Biochemist: A lysine stands out at this site, set beside an arginine on a helix of the target, a WYL domain-containing protein from Gammaproteobacteria. The binder is an antibody Fv.

The target sequence is: MAVVEFSAERARWVADEQWHPDQQGEWLAGGRYRLTIPYGDPRELIADILKQGAGAEVISPPQLRKQLIAQISAMAALYE

The starting Fv is: VH: QVQLQQSGAELMNPGASVKISCKSTGYISTSLIIEWVKQRPGHGLEWMGEIHVRSGHANHNEKFKGKAIFTADASSNTAYMELSSLTSEDSAVYYCARESGLGLINMEYWGQGTLVTVSA VL: DVLMTQTPLSLPVSLGDQASISCRSSQTLLTSLGIDFLEWYLQKPGQSPKLLIYKASDRASGVPDRVSGSGSGTDFTLKISRVEAEDLGVYYCFQIGKNSATFGGGTKLEIK

Folding the sequences together gives this model.
């Protein structure tokens, strides 16, 4: 299970989407949104999260969070 | 400088509960995650779980579900671990450690440790 | 669950010797991004653990060049090219898995 939180701006769009049949969504203070979603292959989920830019943060699990950070770091290095 | 300051040593009776604090200062990132690690005397290190301080979301090593509860106060950058139904097996040094918000490093900064002793 | 097995349990050395510590995982640690999320820590007597190596081979800040990590997948090695007194203590490997994280059992580096 992955836990991902979204900014108020991105939450409006994400809340209407179904990323997985068994996902669970929760509205947070200030119009933010939390998505709890099962995943198998992390690459698909990482791609969906990256579409949100800085409007999404992976809260758990640790490995998925680290994989996302590694991808972001590699992307940033391309422009330096 | 990033520092993690833990609460002081505790001497506890069996069956009691204890709450340990870990305060982070010298902020590096907006995403603060505190790891908790157990070390019994003469034993190795054991990962207990973590908490994302801003959200309050905890992730437990299955072994410690029901034993440890992780909470946090985001306004003070402080994480807490409560141990319940204490037994002699809970006598240990408990460390908090901070994951780097930019890094691929899970435990870059460590607290000084908190000794919990459960009397026989 | 990922089991981390360290060998040897105790490694007696003379100062100036090369030391080599092995860490083996029950499952591959290599992620789809080509990165092994494996770390090495040193704990000196009476102290908190200290990070030495992350991503299997990258040295943390302040770690001397004589300390190096290598390996991928299931087999990882920490090497110290010339052991100094400050290197003595217990070394732990640590993996970050999908659902949890695991320390190895530790290797005590000590003087003969």
């Amino acid at each position: 299970m992955a836990v991902v939180e979204f900014s108020a701006e991105r939450a409006r769009w994400v809340a209407d989407e179904q990323w997985h049949p068994d996902q669970q969504g929760e509205w947070l203070a200030g119009g933010r949104y939390r998505l709890t979603i099962p995943y198998g292959d992390p690459r698909e989920l990482i791609a969906d999260i990256l579409k949100q830019g800085a409007g999404a943060e992976v809260i758990s699990p640790p490995q998925l969070r680290k994989q996302l950070i590694a991808q972001i770091s590699a992307m940033a290095a391309l422009y330096e | 400088q990033v520092q993690l300051q833990q609460s002081g040593a505790e001497l506890m009776n069996p069956g009691a509960s204890v709450k340990i604090s870990c305060k982070s200062t010298g902020y590096i990132s907006t995403s603060l995650i505190i790891e908790w690690v157990k070390q019994r005397p003469g034993h190795g290190l054991e990962w207990m779980g973590e908490i994302h301080v801003r959200s309050g979301h905890a992730n437990h090593n299955e072994k410690f579900k029901g034993k440890a509860i992780f909470t946090a106060d985001a306004s003070s950058n402080t994480a807490y671990m409560e141990l319940s139904s204490l037994t002699s097996e809970d006598s240990a040094v408990y460390y908090c450690a901070r994951e780097s918000g930019l890094g691929l490093i899970n435990m870059e900064y460590w607290g000084q440790g908190t000794l919990v002793t459960v009397s026989a | 669950d990922v089991l981390m097995t360290q060998t040897p349990l105790s490694l007696p050395v003379s100062l100036g010797d090369q030391a080599s510590i092995s860490c083996r995982s029950s499952q591959t640690l290599l992620t789809s991004l080509g990165i092994d999320f494996l770390e090495w820590y040193l704990q000196k007597p009476g102290q908190s653990p200290k990070l030495l190596i992350y991503k299997a081979s990258d040295r943390a800040s302040g770690v001397p060049d004589r300390v190096s990590g290598s390996g991928s997948g299931t087999d990882f090695t920490l090497k110290i090219s010339r052991v100094e007194a400050e290197d003595l203590g217990v070394y732990y490997c640590f993996q970050i898995g999908k659902n949890s994280a695991t320390f190895g059992g530790g290797t005590k580096l000590e003087i003969k």

How should I read what follows?

Structural biologist: Every structure and outcome here is computed, and none is measured. Numbering runs sequentially along each chain, without an antibody scheme. Binder residues carry VH or VL, and all others, such as that lysine, Lys66, belong to the target. Each variant is compared with the template, the best design so far.

Biochemist: What happens with VH Glu50Trp in CDR-H2 and VL Phe37Gln in CDR-L1?

Structural biologist: Predicted affinity decreases sharply, and no reliable complex emerges. In the template, VH Glu50 lies against Pro62 and forms a salt bridge with Arg65, while VL Phe37 rests on Lys66 and Gln67. Crowding by tryptophan or loss of the phenyl ring could be responsible, but there is no trustworthy pose to check.

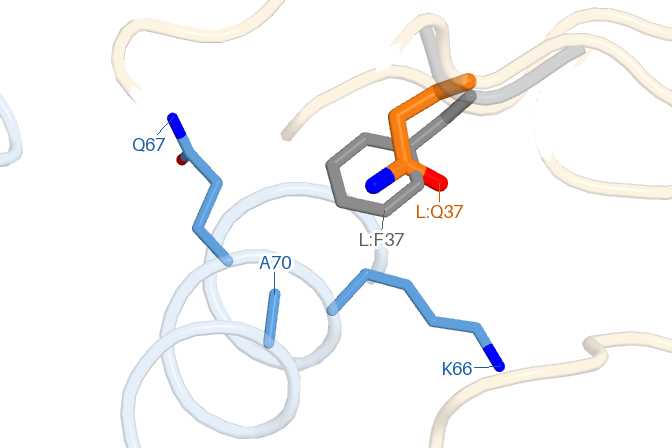
VL Phe37Gln is laid onto the earlier design's pose near Lys66, Gln67 and Ala70, with the old side chain gray, the new one orange and target residues blue. Each close-up shows one of several predicted models, with close polar atoms joined by dashes; the discussion ignores those that don't recur across predictions.

Biochemist: And VH Glu35Asp in CDR-H1, with VL Gly97Ser in CDR-L3?

Structural biologist: Predicted affinity is essentially unchanged, so the template stays. VH Glu35 only grazes Arg65, and the shorter aspartate makes no lasting contact. VL position 97 brushes Gln63 either way. VL Phe37 and VL Ile96 settle against Gln63, without evident benefit.

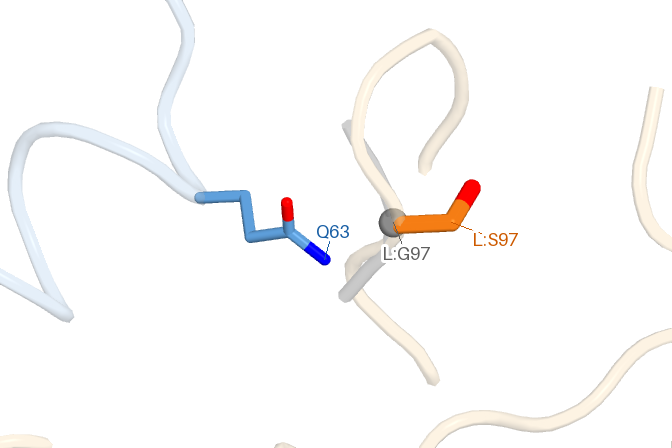
VL Gly97Ser is shown beside Gln63.

Biochemist: What about VH Ile33His in CDR-H1 and VH His57Tyr in CDR-H2?

Structural biologist: This variant is predicted to bind better and becomes the template. VH His33 keeps isoleucine's contact with Arg65, adds one with Ile59 and hydrogen-bonds to that residue's backbone. VH Tyr57 gives up histidine's hydrogen bond to Ser60 but covers Val3, Arg34, Ile59 and Ser60. Both rings plausibly suit these exposed strands, though their contributions can't be separated. The salt bridge from VH Glu50 to Arg65 disappears, so it seems dispensable.

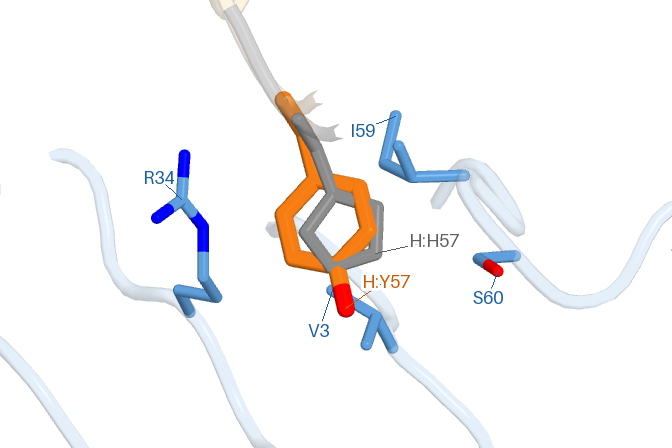
VH His57Tyr is shown with Val3, Arg34, Ile59 and Ser60.

Biochemist: How do VH Leu102Phe in CDR-H3 and VL Ser32Ala in CDR-L1 fare?

Structural biologist: The variant is predicted to bind about as well as the template, and isn't kept. VH Leu102 skims Ile69 and Ser73, whereas phenylalanine sits against Ile69 and Ile72. VL Ala32 trades serine's hydrogen bond to Gln67 for contact with Pro42 and Arg43. A gain and a loss may cancel, or both may be minor.

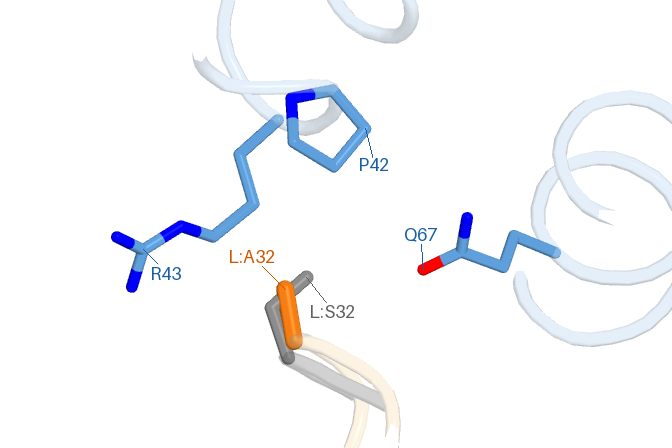
VL Ser32Ala is shown near Pro42, Arg43 and Gln67.

Biochemist: Suppose we take VH Tyr57Asp with VH Leu104Ile, in CDR-H3?

Structural biologist: Predicted affinity is lower. VH Asp57 reaches only Ile59, giving up Val3, Arg34 and Ser60, while VH Ile104 meets Ile69 and Ala70 just as leucine does. The contacts point toward the lost ring, since a short, charged side chain covers nonpolar surface poorly, but isoleucine's branching could also matter.

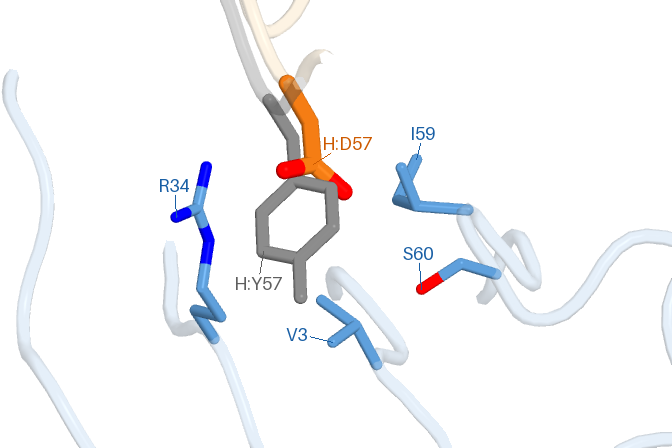
VH Tyr57Asp is shown with Val3, Arg34, Ile59 and Ser60.

Biochemist: What if VL Phe37Gln is paired with VH Leu32Phe in CDR-H1?

Structural biologist: That pair is predicted to bind more weakly. VH position 32 hardly reaches Arg65 with either side chain. VL Gln37 keeps Lys66 and meets Gln63, but leaves Gln67. A flexible amide is probably a poor substitute for a flat ring against the carbon stems of these long residues.

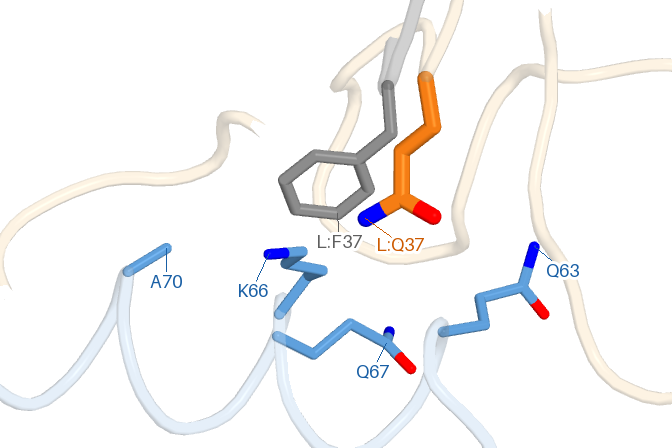
VL Phe37Gln is shown among Gln63, Lys66, Gln67 and Ala70.

Biochemist: And VL Gly97Ser together with VL Lys98Gln, both in CDR-L3?

Structural biologist: Predicted affinity increases, and both edits enter the template. VL Gln98 lies against Tyr39, as lysine does, and adds a hydrogen bond to its backbone. VL Ser97 still only brushes Gln63, while VL Ile96 gains contact there. An amide suits exposed loop backbone, making glutamine the likelier contributor, although it is not tested alone.

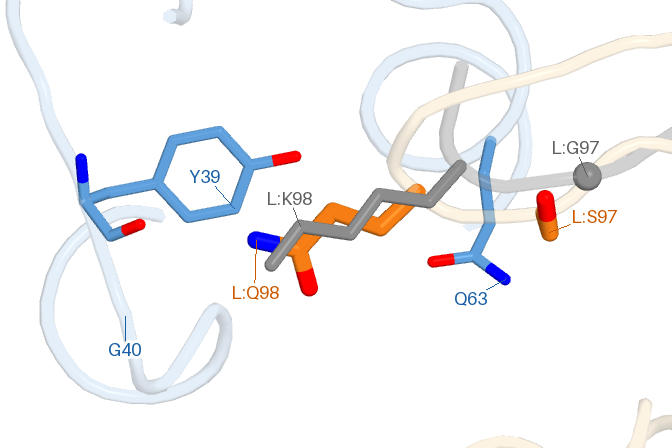
VL Lys98Gln and VL Gly97Ser are shown with Tyr39, Gly40 and Gln63.

Biochemist: What comes of VH Leu104Phe with VL Ile35Val in CDR-L1?

Structural biologist: The variant is predicted to bind worse. VH Leu104 now spans Lys66, Ile69 and Ala70, and phenylalanine keeps only Ile69 and Ala70. VL Val35 loses isoleucine's faint touch on Ala70. The salt bridge from VH Glu99 to Lys66 also goes, though VH Asn106 gains a hydrogen bond there. The ring may fit this stretch of helix less neatly than leucine.

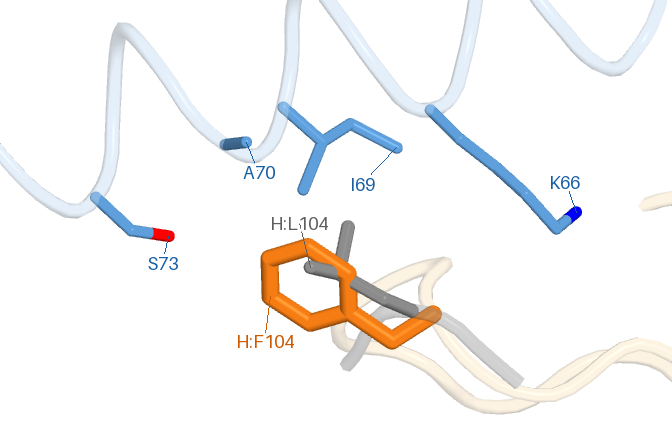
VH Leu104Phe is shown with Lys66, Ile69, Ala70 and Ser73.

Biochemist: How about VH His52Arg in CDR-H2 and VL Ile96Thr in CDR-L3?

Structural biologist: Predicted affinity is far lower, and the complex cannot be placed reliably. In the template, VH His52 hydrogen-bonds to Glu57 and leans on Ile59, while VL Ile96 nestles among Pro62, Gln63 and Lys66. Arginine might be too long despite its complementary charge, or threonine too small and polar.

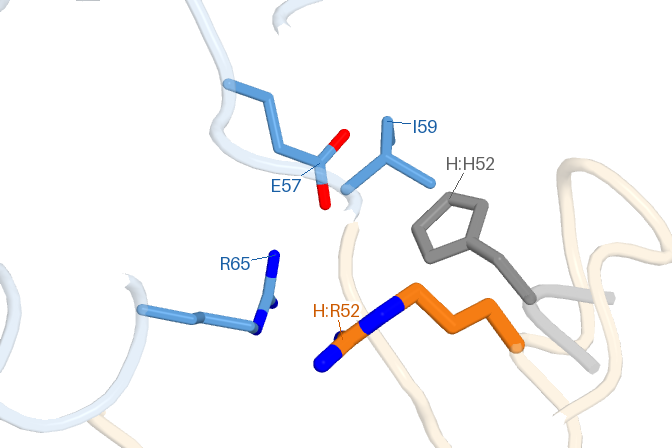
VH His52Arg is shown near Glu57, Ile59 and Arg65.

Biochemist: What do VH Leu102Ser and VH Leu104Asn do to CDR-H3?

Structural biologist: They are predicted to make the Fv bind much more weakly. VH Ser102 just skims Ile69, and VH Asn104 has only glancing contact with Ile69, Ala70 and Ser73, where leucine sits firmly on the helix. New hydrogen bonds to Lys66 from VH Gly103 and VH Asn106 don't compensate. I infer that this patch needs nonpolar cover.

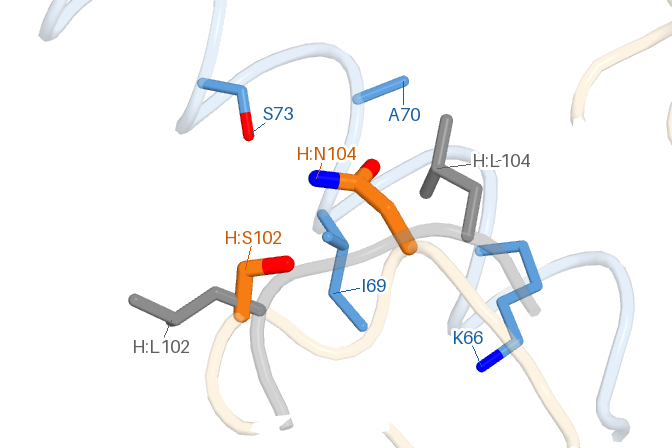
VH Leu104Asn and VH Leu102Ser are shown with Lys66, Ile69, Ala70 and Ser73.

Biochemist: And VH Asn106Asp in CDR-H3, alongside VL Phe37Val?

Structural biologist: Predicted affinity decreases. VH Asp106 turns a marginal contact with Lys66 into a salt bridge, but VH Glu99 loses its own, so the lysine merely changes partners. VL Val37 retains Lys66 and loses Gln63 and Gln67. Valine is probably too small to replace the ring.

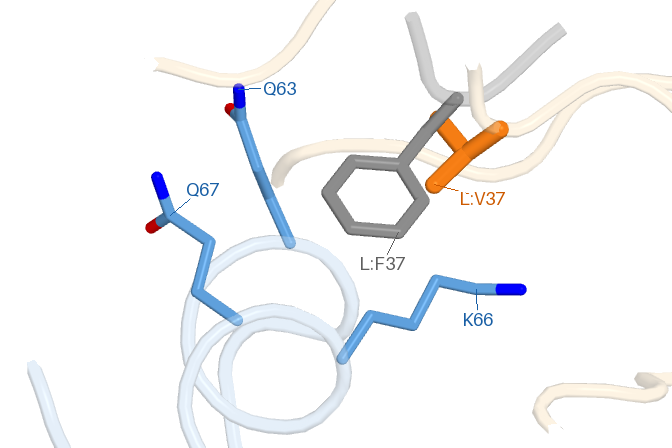
VL Phe37Val is shown with Gln63, Lys66 and Gln67.

Biochemist: Where do VH Gly103Ala in CDR-H3 and VL Ile96Leu leave us?

Structural biologist: With a variant predicted to bind worse. VH Ala103 loses glycine's slight contact with Ile69. VL Leu96 keeps Pro62 and Lys66 but exchanges its packing against Gln63 for a backbone hydrogen bond. Farther away, VH His33 no longer rests on Ile59, nor VH Tyr57 on Arg34. The local changes are modest and don't clearly explain the result.

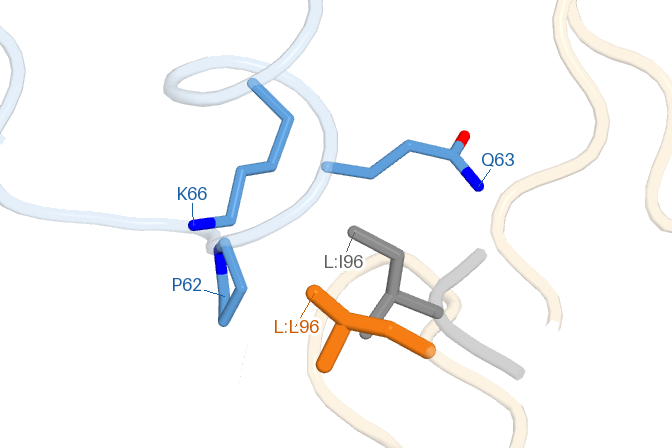
VL Ile96Leu is shown among Pro62, Gln63 and Lys66.

Biochemist: What about VH Leu104Met with VL Ser97Val?

Structural biologist: This one is predicted to bind far worse. VH Met104 holds Ile69 and Ala70 but loses Lys66. VL Val97 grazes Gln63 as serine does, yet neighbouring VL Gln98 loses both its hydrogen bond and its packing at Tyr39. Branched valine may reshape CDR-L3, though methionine could share the cost.

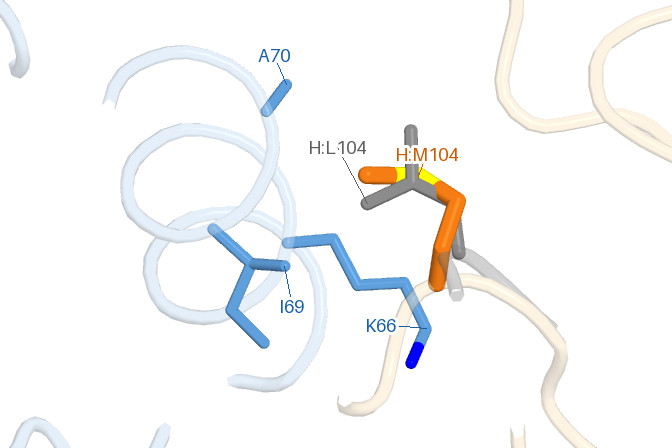
VH Leu104Met is shown with Lys66, Ile69 and Ala70.

Biochemist: Suppose VH Leu102Phe is combined with VL Leu33Tyr in CDR-L1?

Structural biologist: The pair is predicted to bind more tightly and becomes the template. VH Phe102 turns leucine's glancing contacts into packing against Ile69, Ile72 and Ser73. VL Leu33 meets only Gln67, whereas tyrosine also reaches Arg43, Ile46 and Gln71, a mixed surface suited to a ring with a polar tip. VL Thr31 gains a hydrogen bond to Gln67, and VL Gln98 one to the Gly40 backbone. The earlier variant with VH Phe102 shows no net gain, which hints at tyrosine, but its partner edit differs.

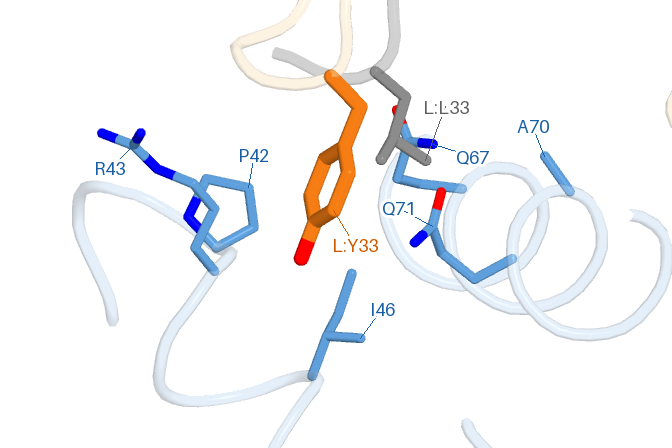
VL Leu33Tyr is shown with Pro42, Arg43, Ile46, Gln67, Ala70 and Gln71.

Biochemist: What is the effect of VH Ser31Val in CDR-H1 and VH His52Trp?

Structural biologist: Predicted affinity decreases steeply, with no dependable pose. In the template, both original side chains hydrogen-bond to Glu57, the VH Ser31 backbone bonds to Arg65, and VH His52 rests on Ile59. Valine has no hydroxyl to offer, and tryptophan, like arginine, may be too large for histidine's place.

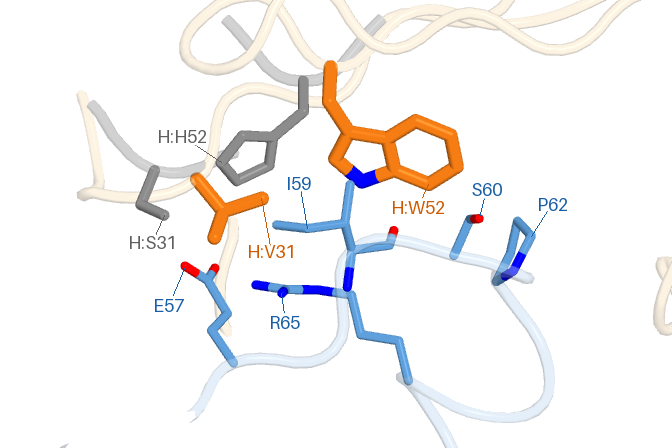
VH His52Trp and VH Ser31Val are shown near Glu57, Ile59, Ser60, Pro62 and Arg65.

Biochemist: And VL Phe37Ser with VL Ser97Leu?

Structural biologist: Predicted affinity is much lower. VL Ser37 makes no persistent contact, abandoning Gln63, Lys66 and Gln67, although VL Leu97 now presses against Gln63. VH Glu99 loses its salt bridge to Lys66, and VH Leu104 leaves Ala70. Removing the ring probably leaves a gap, and leucine may also disturb its loop.

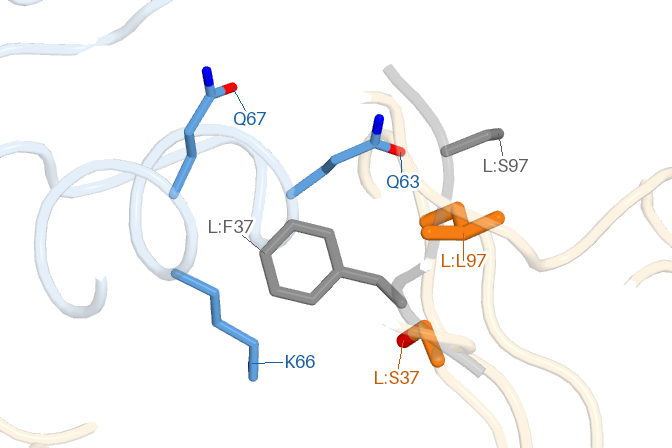
VL Phe37Ser and VL Ser97Leu are shown with Gln63, Lys66 and Gln67.

Biochemist: Which design is best overall?

Structural biologist: The one carrying VH Ile33His, VH His57Tyr, VH Leu102Phe, VL Leu33Tyr, VL Gly97Ser and VL Lys98Gln. It is predicted to bind far better than the starting Fv, with a confidently modelled interface.

Its sequence is: VH: QVQLQQSGAELMNPGASVKISCKSTGYISTSLHIEWVKQRPGHGLEWMGEIHVRSGYANHNEKFKGKAIFTADASSNTAYMELSSLTSEDSAVYYCARESGFGLINMEYWGQGTLVTVSA VL: DVLMTQTPLSLPVSLGDQASISCRSSQTLLTSYGIDFLEWYLQKPGQSPKLLIYKASDRASGVPDRVSGSGSGTDFTLKISRVEAEDLGVYYCFQISQNSATFGGGTKLEIK

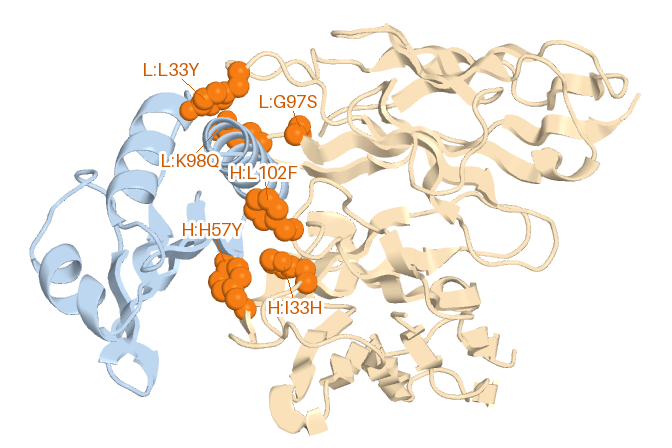
The whole final complex is shown with the target pale blue, the binder pale orange and side chains that differ from the start as orange spheres.

Biochemist: So what does this target want from a binder?

Structural biologist: The predictions favor nonpolar cover along the helix from Pro62 to Ser73: VL Ile96 at its start, VL Phe37 over Lys66 and its neighbouring glutamines, and VH Leu104 and VH Phe102 around Ile69. Tyrosines at VH 57 and VL 33 extend that cover toward Val3 and Ile46. Polar partners complete it: VH Glu99 for Arg65 and Lys66, VH Ser31 and VH His52 for Glu57, VH His33 for the Ile59 backbone, and VL Gln98 for the backbone of Tyr39 and Gly40.

Because the edits come in pairs, single assignments remain inferences. Still, the predictions argue against losing the ring at VL 37 or VH 57, replacing leucine at VH 104 or isoleucine at VL 96, enlarging VH 52, and putting bulky nonpolar residues at VL 97. They also discourage giving up close packing for an extra hydrogen bond or salt bridge.